# Shaping a nanobody interface against a DUF2622 protein

Target sequence: MASFTVRIVLKDGDWDDYEKLYARMEMKGFSKEIEGSSGQVYELPDAEYIFDGAATREDVFEKAKAAAGGVGPKYSILVTESKGRTWCGLEKA

Starting nanobody: QLQLVESGGGLVQAGGSMRLSCAASGSISDYIMGWHRQAPGKQRELVAAIFLGVTEYDDSVKGRFTISRDNTKNTVYLQMNSLKVEDTAVYYCARREAGSSEYDYWGQGTQVTVSS

Modelled complex:
């Protein structure tokens, strides 16, 4: 079981483009939410997602690329295998 | 507990069309809804999914099948055109929460048989 953080930026994307990206990412098993140690769920920063599963970094990248490629704008993708995350200031979900 | 009930299956000749319906006992508007199928001797596979107006399709059905939903009727549809013998399977409606990788509610399935 591995965990990944994925950042996707849509070049010149508007709000509707990012909403479409969200729907496509969720359909591919990515989440924009993260659960803290207290059980409280938070929304990740804009353009950030997580993926948890038995997958390689390359598998996760291809899934993210498929999701982003269907939105319209040009995009950039960064996939990082994560050993842990620390945050502050996220919106409660 | 959510219940999903498929209908509309039956026998159809190759090249024909058929529409499946999936009636949900509760709201489906905030969920990913999918149609899966299982042919004899094969594993269940995702055919089509819909979330927030966005659709995805297995490559084998693109251009022939259309998933849609009516949130006011809590119903999901699968319009199947240009049917082929290899589309013969039991078709299942399923629900998945956003953020989850697994479908948590399944219908009992409806048989679709395509004859040559």
């Amino acid at each position: 079981m591995a965990s990944f953080t994925v950042r996707i930026v849509l070049k010149d994307g508007d709000w509707d483009d990012y909403e479409k990206l969200y729907a496509r990412m969720e359909m591919k098993g990515f989440s924009k939410e993260i659960e803290g140690s207290s059980g409280q769920v938070y929304e990740l920063p804009d353009a950030e997602y997580i993926f948890d599963g038995a997958a390689t970094r390359e598998d996760v990248f291809e899934k993210a690329k498929a999701a982003a490629g269907g939105v319209g704008p040009k995009y950039s993708i960064l996939v990082t295998e994560s050993k842990g995350r620390t945050w502050c200031g996220l919106e409660k979900a | 507990q959510l219940q999903l009930v498929e209908s509309g299956g039956g026998l159809v000749q190759a090249g024909g069309s058929m529409r499946l319906s999936c009636a949900a006992s509760g709201s489906i508007s905030d969920y990913i809804m999918g149609w899966h199928r299982q042919a004899p001797g094969k594993q269940r596979e995702l055919v089509a999914a819909i979330f927030l107006g966005v659709t995805e399709y297995d490559d084998s059905v693109k251009g022939r099948f259309t998933i849609s939903r009516d949130n006011t009727k809590n119903t999901v549809y699968l319009q199947m055109n240009s049917l082929k013998v290899e589309d013969t399977a039991v078709y299942y409606c399923a629900r998945r929460e956003a953020g989850s990788s697994e479908y948590d509610y399944w219908g009992q399935g409806t048989q679709v048989t395509v004859s040559s």

The target is a DUF2622 domain-containing protein from Pseudomonadota, possibly just one domain of it, and the binder is a 116-residue nanobody. Residues are numbered sequentially along each chain, without an antibody numbering scheme. Every structure and binding outcome here is a computed prediction, and none has been checked by experiment.

The starting site is a target helix, centred on Glu26 and Met27. From the binder's CDR2 loop, Phe51 lies across target Tyr22, Ala23, Glu26 and Met27, with binder Leu52 and Val54 alongside, while binder Glu56 forms a salt bridge with target Lys28. Ile32 in CDR1 rests against the central pair. In CDR3, Arg96 hydrogen-bonds to the backbone of that pair, and Ala98 and Gly99 both meet target Glu26.

Each mutant is made from, and compared with, the current lead: the best design so far, initially the starting nanobody.

## CDR3 and the surface around target Glu26

The first mutant, I32V/A49V/A98R, leaves predicted binding about where it was, so it is not kept. The nanobody does dock differently. Its Val32 meets target Glu19 instead of Glu26 and Met27, and its Val49 presses against target Met27, which alanine only grazed. Binder Arg98 trades the old contact with target Glu26 for one with Trp15 and a salt bridge to Asp16. A new charge pair need not bring a net gain when other contacts are given up.

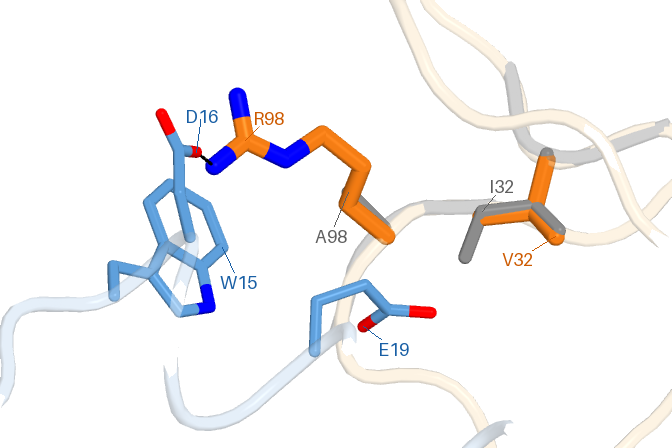
A98R and I32V near target Trp15, Asp16 and Glu19, with the old binder laid onto the new pose, old side chains in gray, new ones in orange and target residues in blue. The close-ups each come from a single predicted structure, whose polar contacts are dashed; some don't hold up in repeat predictions, and the text doesn't count them.

R96F is predicted to weaken binding. The binder's arginine touches target Met27 and donates hydrogen bonds to the backbone of Glu26 and Met27. A phenylalanine ring has no such donor, which may be the problem. The mutant cannot be placed reliably on the target, so this is an inference from the old contacts.

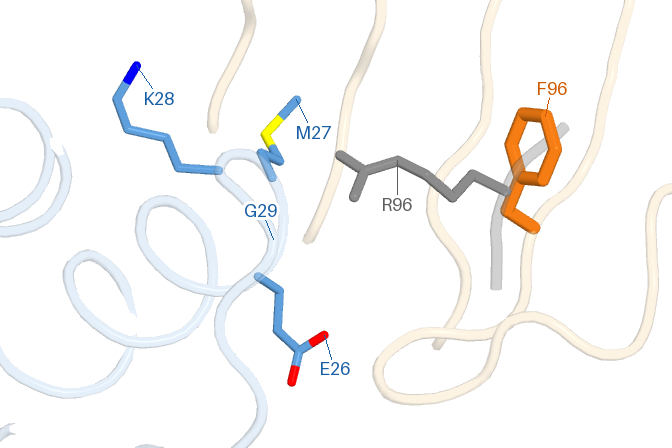
R96F beside target Glu26, Met27, Lys28 and Gly29.

With G99Y, modelled binding also weakens, and the docking becomes uncertain. Binder Gly99 hydrogen-bonds to target Glu26 through its backbone. Tyrosine could in principle do the same, but its rigid ring may disturb the loop without supplying a useful contact in return.

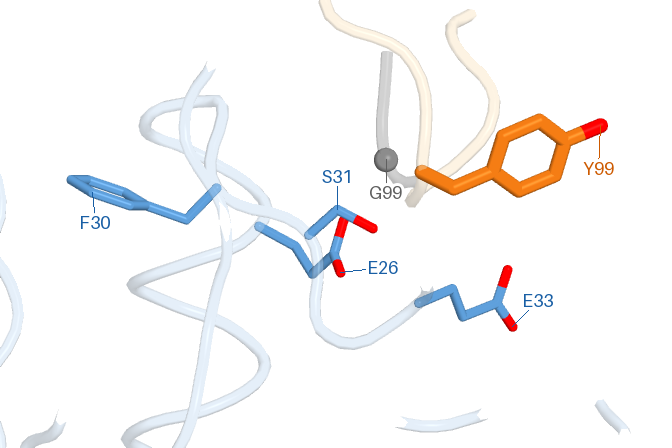
G99Y with target Glu26, Phe30, Ser31 and Glu33.

## Binder Phe51 and its neighbours

The triple mutant I32L/F51I/G99N is expected to weaken binding. It alters binder Ile32 and Phe51, which both cover target Glu26 and Met27, along with the glycine that bonds to Glu26. No dependable arrangement emerges. Isoleucine may cover the helix less well than a broad aromatic ring, though any of the substitutions could be responsible.

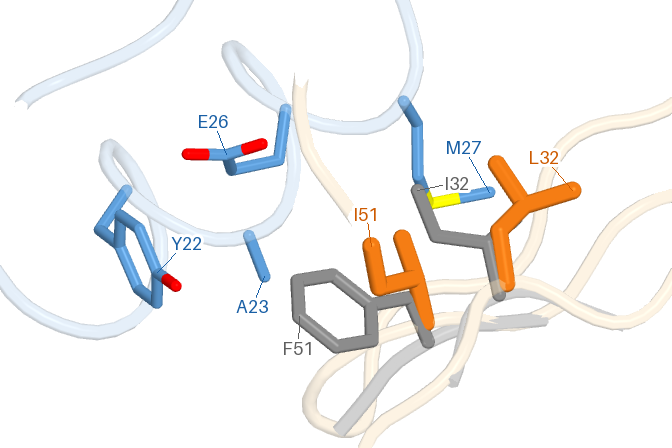
F51I and I32L, laid onto the earlier design's pose, against target Tyr22, Ala23, Glu26 and Met27.

For F51V/E56N/A98M, the prediction is again weaker binding, with no trustworthy model of the complex. Valine shrinks the binder's ring at 51 to a small branched group, asparagine removes the charge that paired with target Lys28, and methionine adds bulk where alanine touched target Glu26. Their effects cannot be separated.

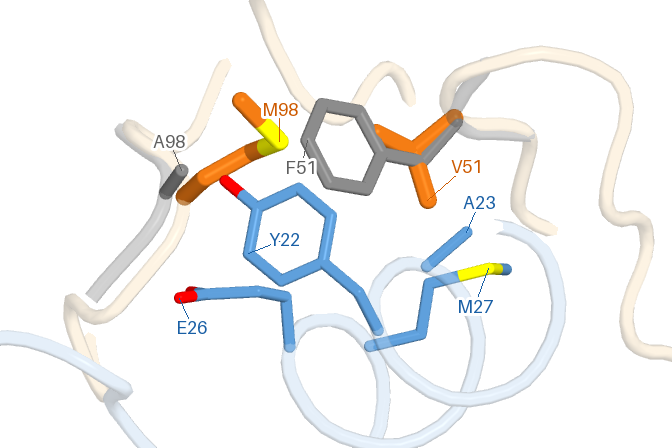
F51V and A98M, laid onto the earlier design's pose, near target Tyr22, Ala23, Glu26 and Met27.

I50V makes no real difference to predicted binding, and the current lead stays. Both isoleucine and valine only brush target Met27, so trimming this side chain changes little at the interface.

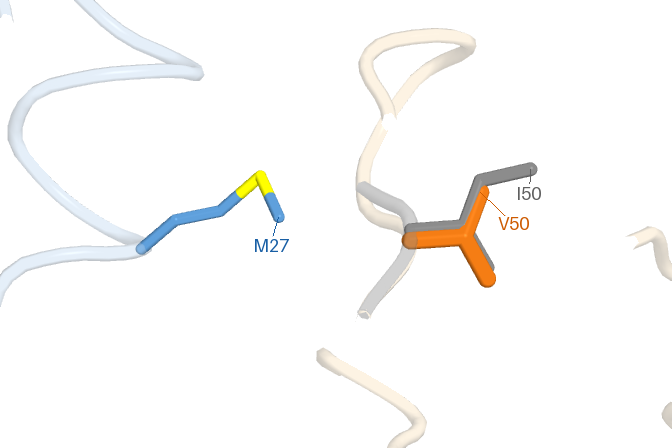
I50V next to target Met27.

## The end of the target helix

R96P weakens computed binding and leaves the nanobody's placement unresolved. Proline cannot replace the arginine's hydrogen bonds to the target backbone at Glu26 and Met27. Its ring also restricts the binder's own backbone, which could reshape the base of CDR3.

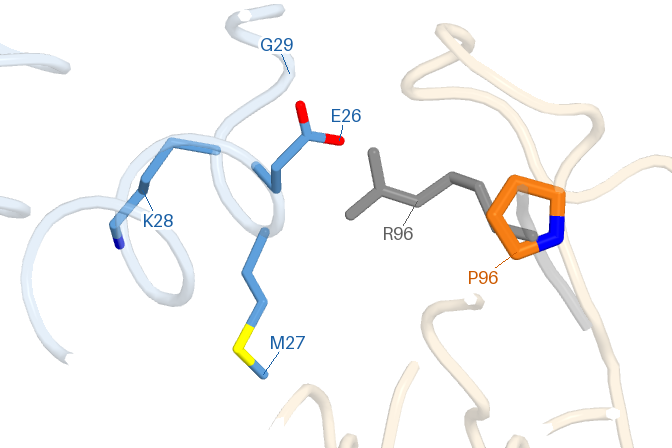
R96P alongside target residues Glu26 through Gly29.

Predicted binding holds steady with A98H, which is not carried forward. Histidine keeps the alanine's contact with target Glu26 and adds a hydrogen bond to target Tyr22. That bond may do little more than replace the ones both groups would make with water.

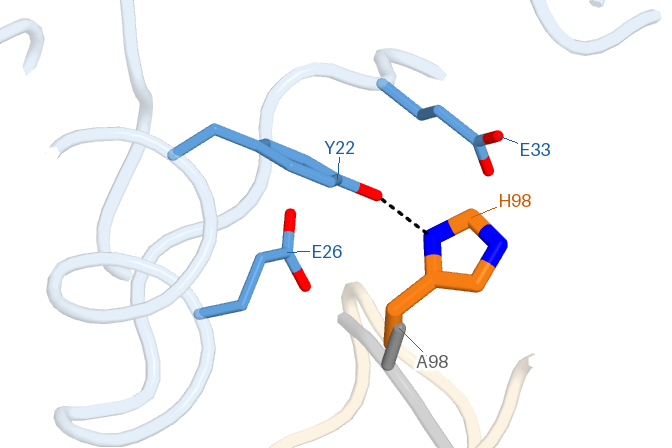
A98H with target Tyr22, Glu26 and Glu33.

The charge reversal R96E is predicted to weaken binding, and it yields no convincing docked structure. Backbone carbonyls at the end of a helix carry partial negative charge and welcome donors such as arginine. Glutamate offers them no donor and may also be repelled by the side chain of target Glu26.

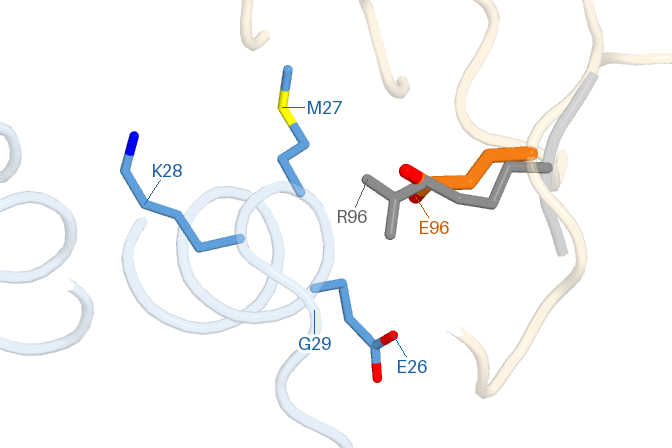
R96E, laid onto the earlier design's pose, by target Glu26, Met27, Lys28 and Gly29.

Combining I50Q/E56D/G99L weakens modelled binding, and the new contacts cannot be read with confidence. Glutamine makes a hydrophobic position at the binder's interface margin polar, aspartate shortens the acid that reached target Lys28, and leucine replaces the glycine bonded to target Glu26. Which of these matters is left open.

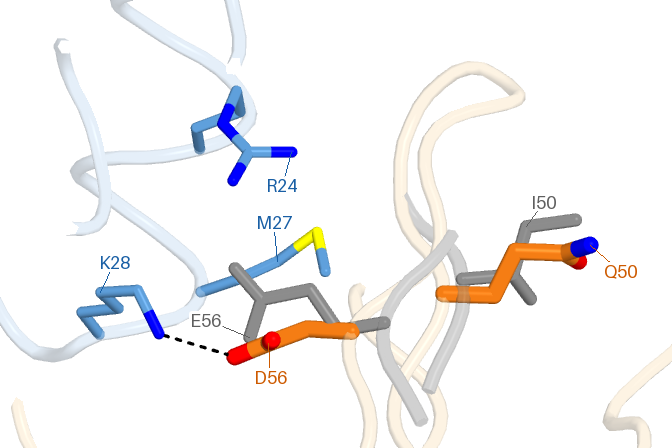
E56D and I50Q near target Arg24, Met27 and Lys28.

Weaker binding is also the prediction for E56W. The binder's glutamate lies against target Met27 and pairs with Lys28, whereas the tryptophan mutant has no well-defined position on the target. The large indole gives up the salt bridge and may be too bulky to fit in its place.

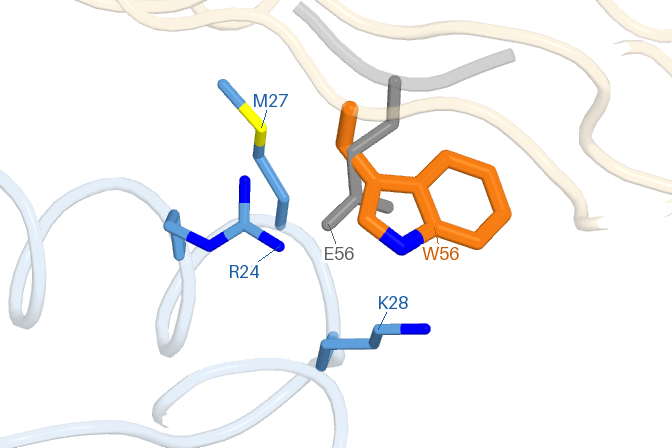
E56W beside target Arg24, Met27 and Lys28.

R96K leaves computed binding essentially unchanged, so the current lead keeps arginine. Lysine only skims target Glu26, Met27 and Gly29, without the old backbone hydrogen bonds. Losing those bonds therefore cannot fully explain the earlier results here. A flexible, polar side chain with no negative charge may be the broader requirement.

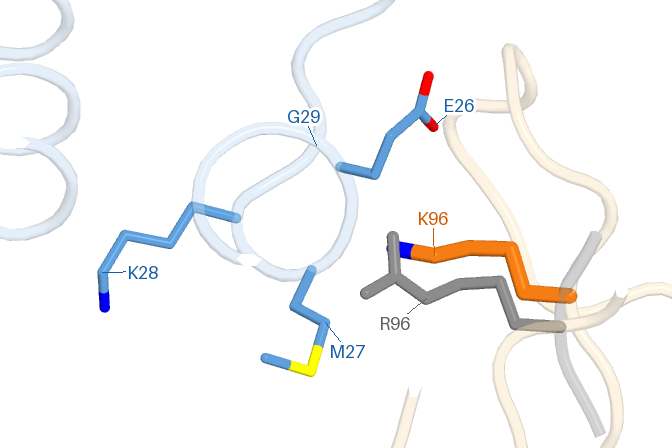
R96K with target Glu26, Met27, Lys28 and Gly29.

## CDR2 along the helix face

E56I is predicted to strengthen binding and becomes the current lead. The salt bridge to target Lys28 goes, but isoleucine keeps the contact with target Met27 and also leans on Arg24. Binder Ala49 now settles against Met27 too. Closer nonpolar packing around the methionine probably outweighs the lost charge pair, with isoleucine compact enough to fit where tryptophan may not.

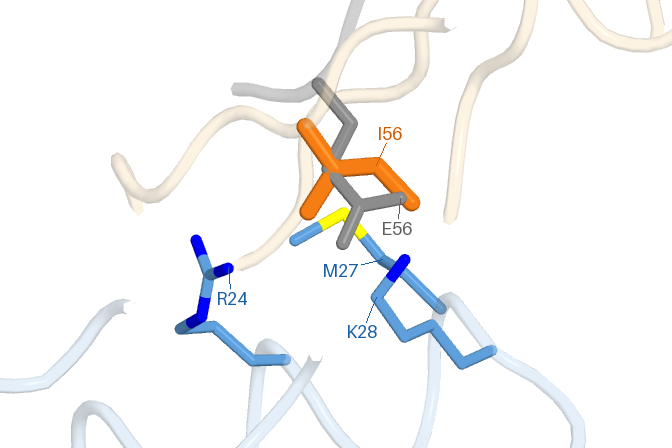
E56I among target Arg24, Met27 and Lys28.

Adding V54Y strengthens predicted binding further, and this mutant takes over as the current lead. Binder Val54 was in contact with target Lys20, Ala23, Arg24 and Met27. Tyrosine gives up the last two and extends along the helix, lying against target Glu19, Lys20 and Ala23 and hydrogen-bonding to Glu19. It seems to suit this mixed surface, offering a ring to the nonpolar atoms and a hydroxyl to the polar ones.

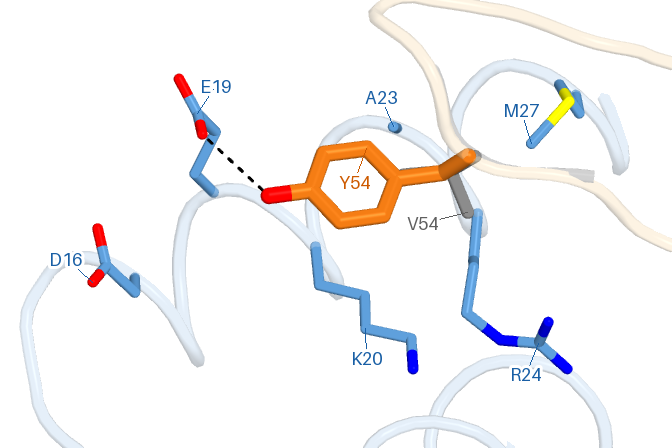
V54Y with target Asp16, Glu19, Lys20, Ala23, Arg24 and Met27.

## CDR1 and CDR3 around the central pair

On its own, I32V is expected to weaken binding, and it is set aside. Valine, one carbon smaller, still reaches target Met27 but loses Glu26. CDR3 contacts change too: binder Arg96 gains a salt bridge to target Glu26 but loses its hydrogen bond to the Met27 backbone, and binder Ala98 comes away from Glu26. The new charge pair apparently does not cover these losses.

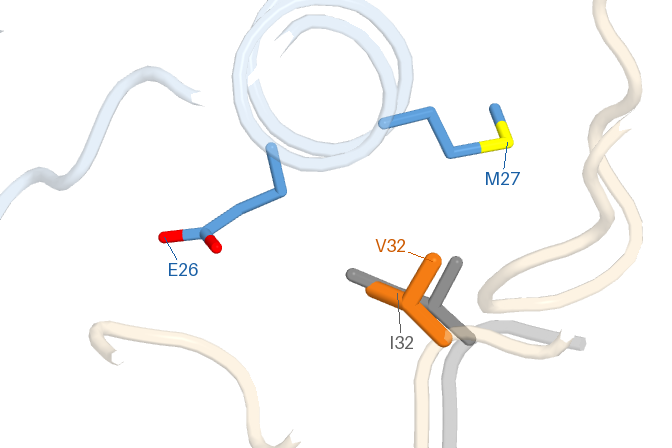
I32V facing target Glu26 and Met27.

I32V/R96Q/G99R strengthens modelled binding, and all three substitutions enter the current lead. This time binder Val32 retains both target Glu26 and Met27, while binder Gln96 keeps the backbone hydrogen bond to Glu26 but not the one to Met27. Binder Arg99 exchanges the glycine's bond to Glu26 for a new patch of the target, lying along Ser31, Glu33 and Val41 and forming a salt bridge with Glu33.

Elsewhere, binder Ser101 gains contact with target Gly29 and the target's own Phe51. Binder Leu52 and Ala98 lose touch with target Ala23 and Glu26 respectively, and binder Thr55 loses a backbone hydrogen bond to target Arg24. Arginine's long, positively charged reach is an appealing explanation for the gain, but no mutant isolates it. The result does show that a substitution unfavorable alone can belong to a favorable combination.

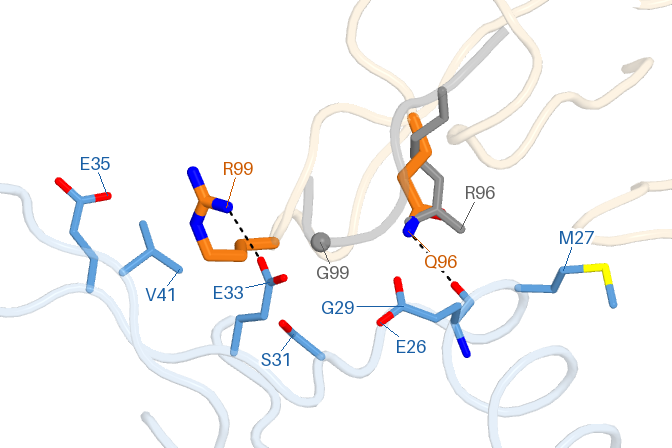
G99R and R96Q with target Glu26, Met27, Gly29, Ser31, Glu33, Glu35 and Val41.

## The charged flanks of the site

Stronger binding is predicted for D30G/I56D/E97A, which becomes the current lead. Binder Ile56 rested against target Arg24, Met27 and Lys28. Aspartate keeps the Met27 contact and forms salt bridges with both basic residues. Binder positions 30 and 97 have no persistent target contact before or after, although removing their acids could alter loop shape or ease repulsion from the target's glutamates. Asp56 cannot take sole credit, especially as it also appeared in the unfavorable I50Q/E56D/G99L.

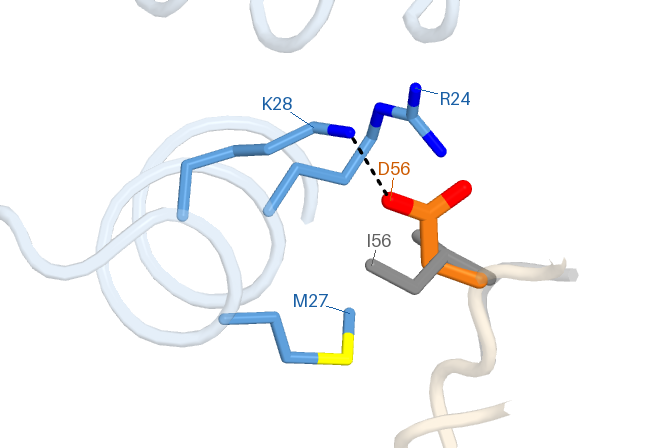
I56D next to target Arg24, Met27 and Lys28.

F51I/R99S/S100F is predicted to weaken binding sharply and is not kept. It removes the binder's aromatic cover over the helix, along with the arginine that by now pairs with both target Glu33 and Glu35. It also puts a large ring at binder position 100, where serine scarcely reached target Gly29. With no credible bound structure, the blame cannot be divided, but stripping contacts from both the helix and the strands is a plausible cause.

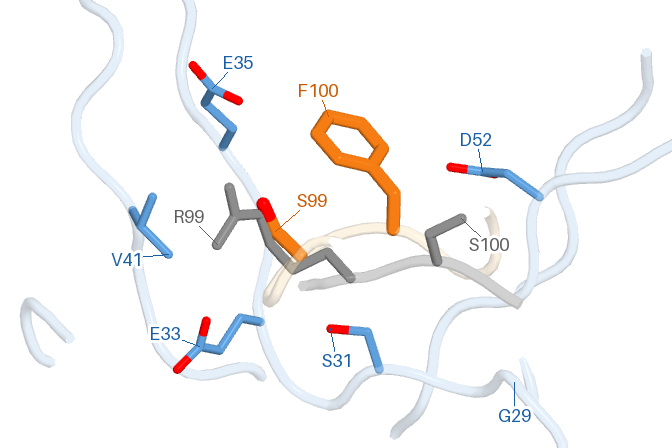
R99S and S100F near target Gly29, Ser31, Glu33, Glu35, Val41 and Asp52.

## The whole interface

The best design overall carries D30G/I32V/V54Y/E56D/R96Q/E97A/G99R relative to the start. Its predicted binding is far stronger than the starting nanobody's, and its interface is modelled with confidence.

Final nanobody: QLQLVESGGGLVQAGGSMRLSCAASGSISGYVMGWHRQAPGKQRELVAAIFLGYTDYDDSVKGRFTISRDNTKNTVYLQMNSLKVEDTAVYYCARQAARSSEYDYWGQGTQVTVSS

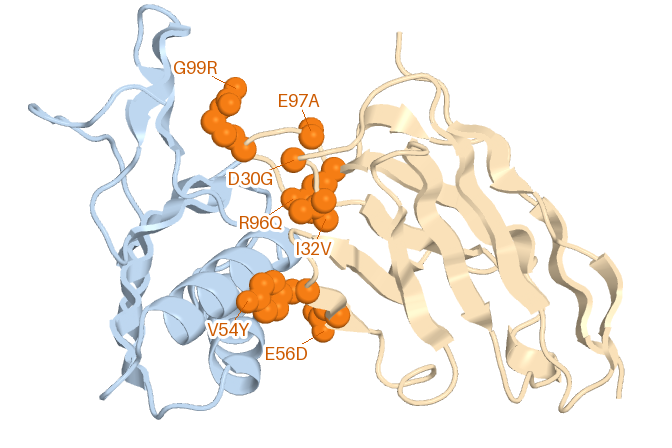
The final complex, with the target in pale blue, the binder in pale orange and side chains that differ from the start as orange spheres.

The predictions favor a binder that covers the target helix around Met27 with nonpolar groups. Binder Phe51 is central, supported by Val32, Ala49 and Leu52. Every mutant that replaces its ring fares worse, though always alongside other substitutions. At binder position 32, isoleucine beats valine in a direct comparison, and valine is carried forward only together with Gln96 and Arg99.

Around that core, the predictions favor matching the target's polar groups. Tyrosine at binder position 54 reaches target Glu19 and helps as a single substitution. Position 56 suits a compact side chain, either isoleucine for packing or, in the final background, aspartate to pair with target Arg24 and Lys28. Position 96 accepts flexible polar residues near the target's Glu26 backbone: arginine, lysine or, in combination, glutamine. Arginine at 99 extends the interface to target Glu33 and Glu35.

The binder substitutions to avoid, on these predictions, are phenylalanine, proline or glutamate at 96, tryptophan at 56, tyrosine at 99, and probably smaller aliphatic residues at 51.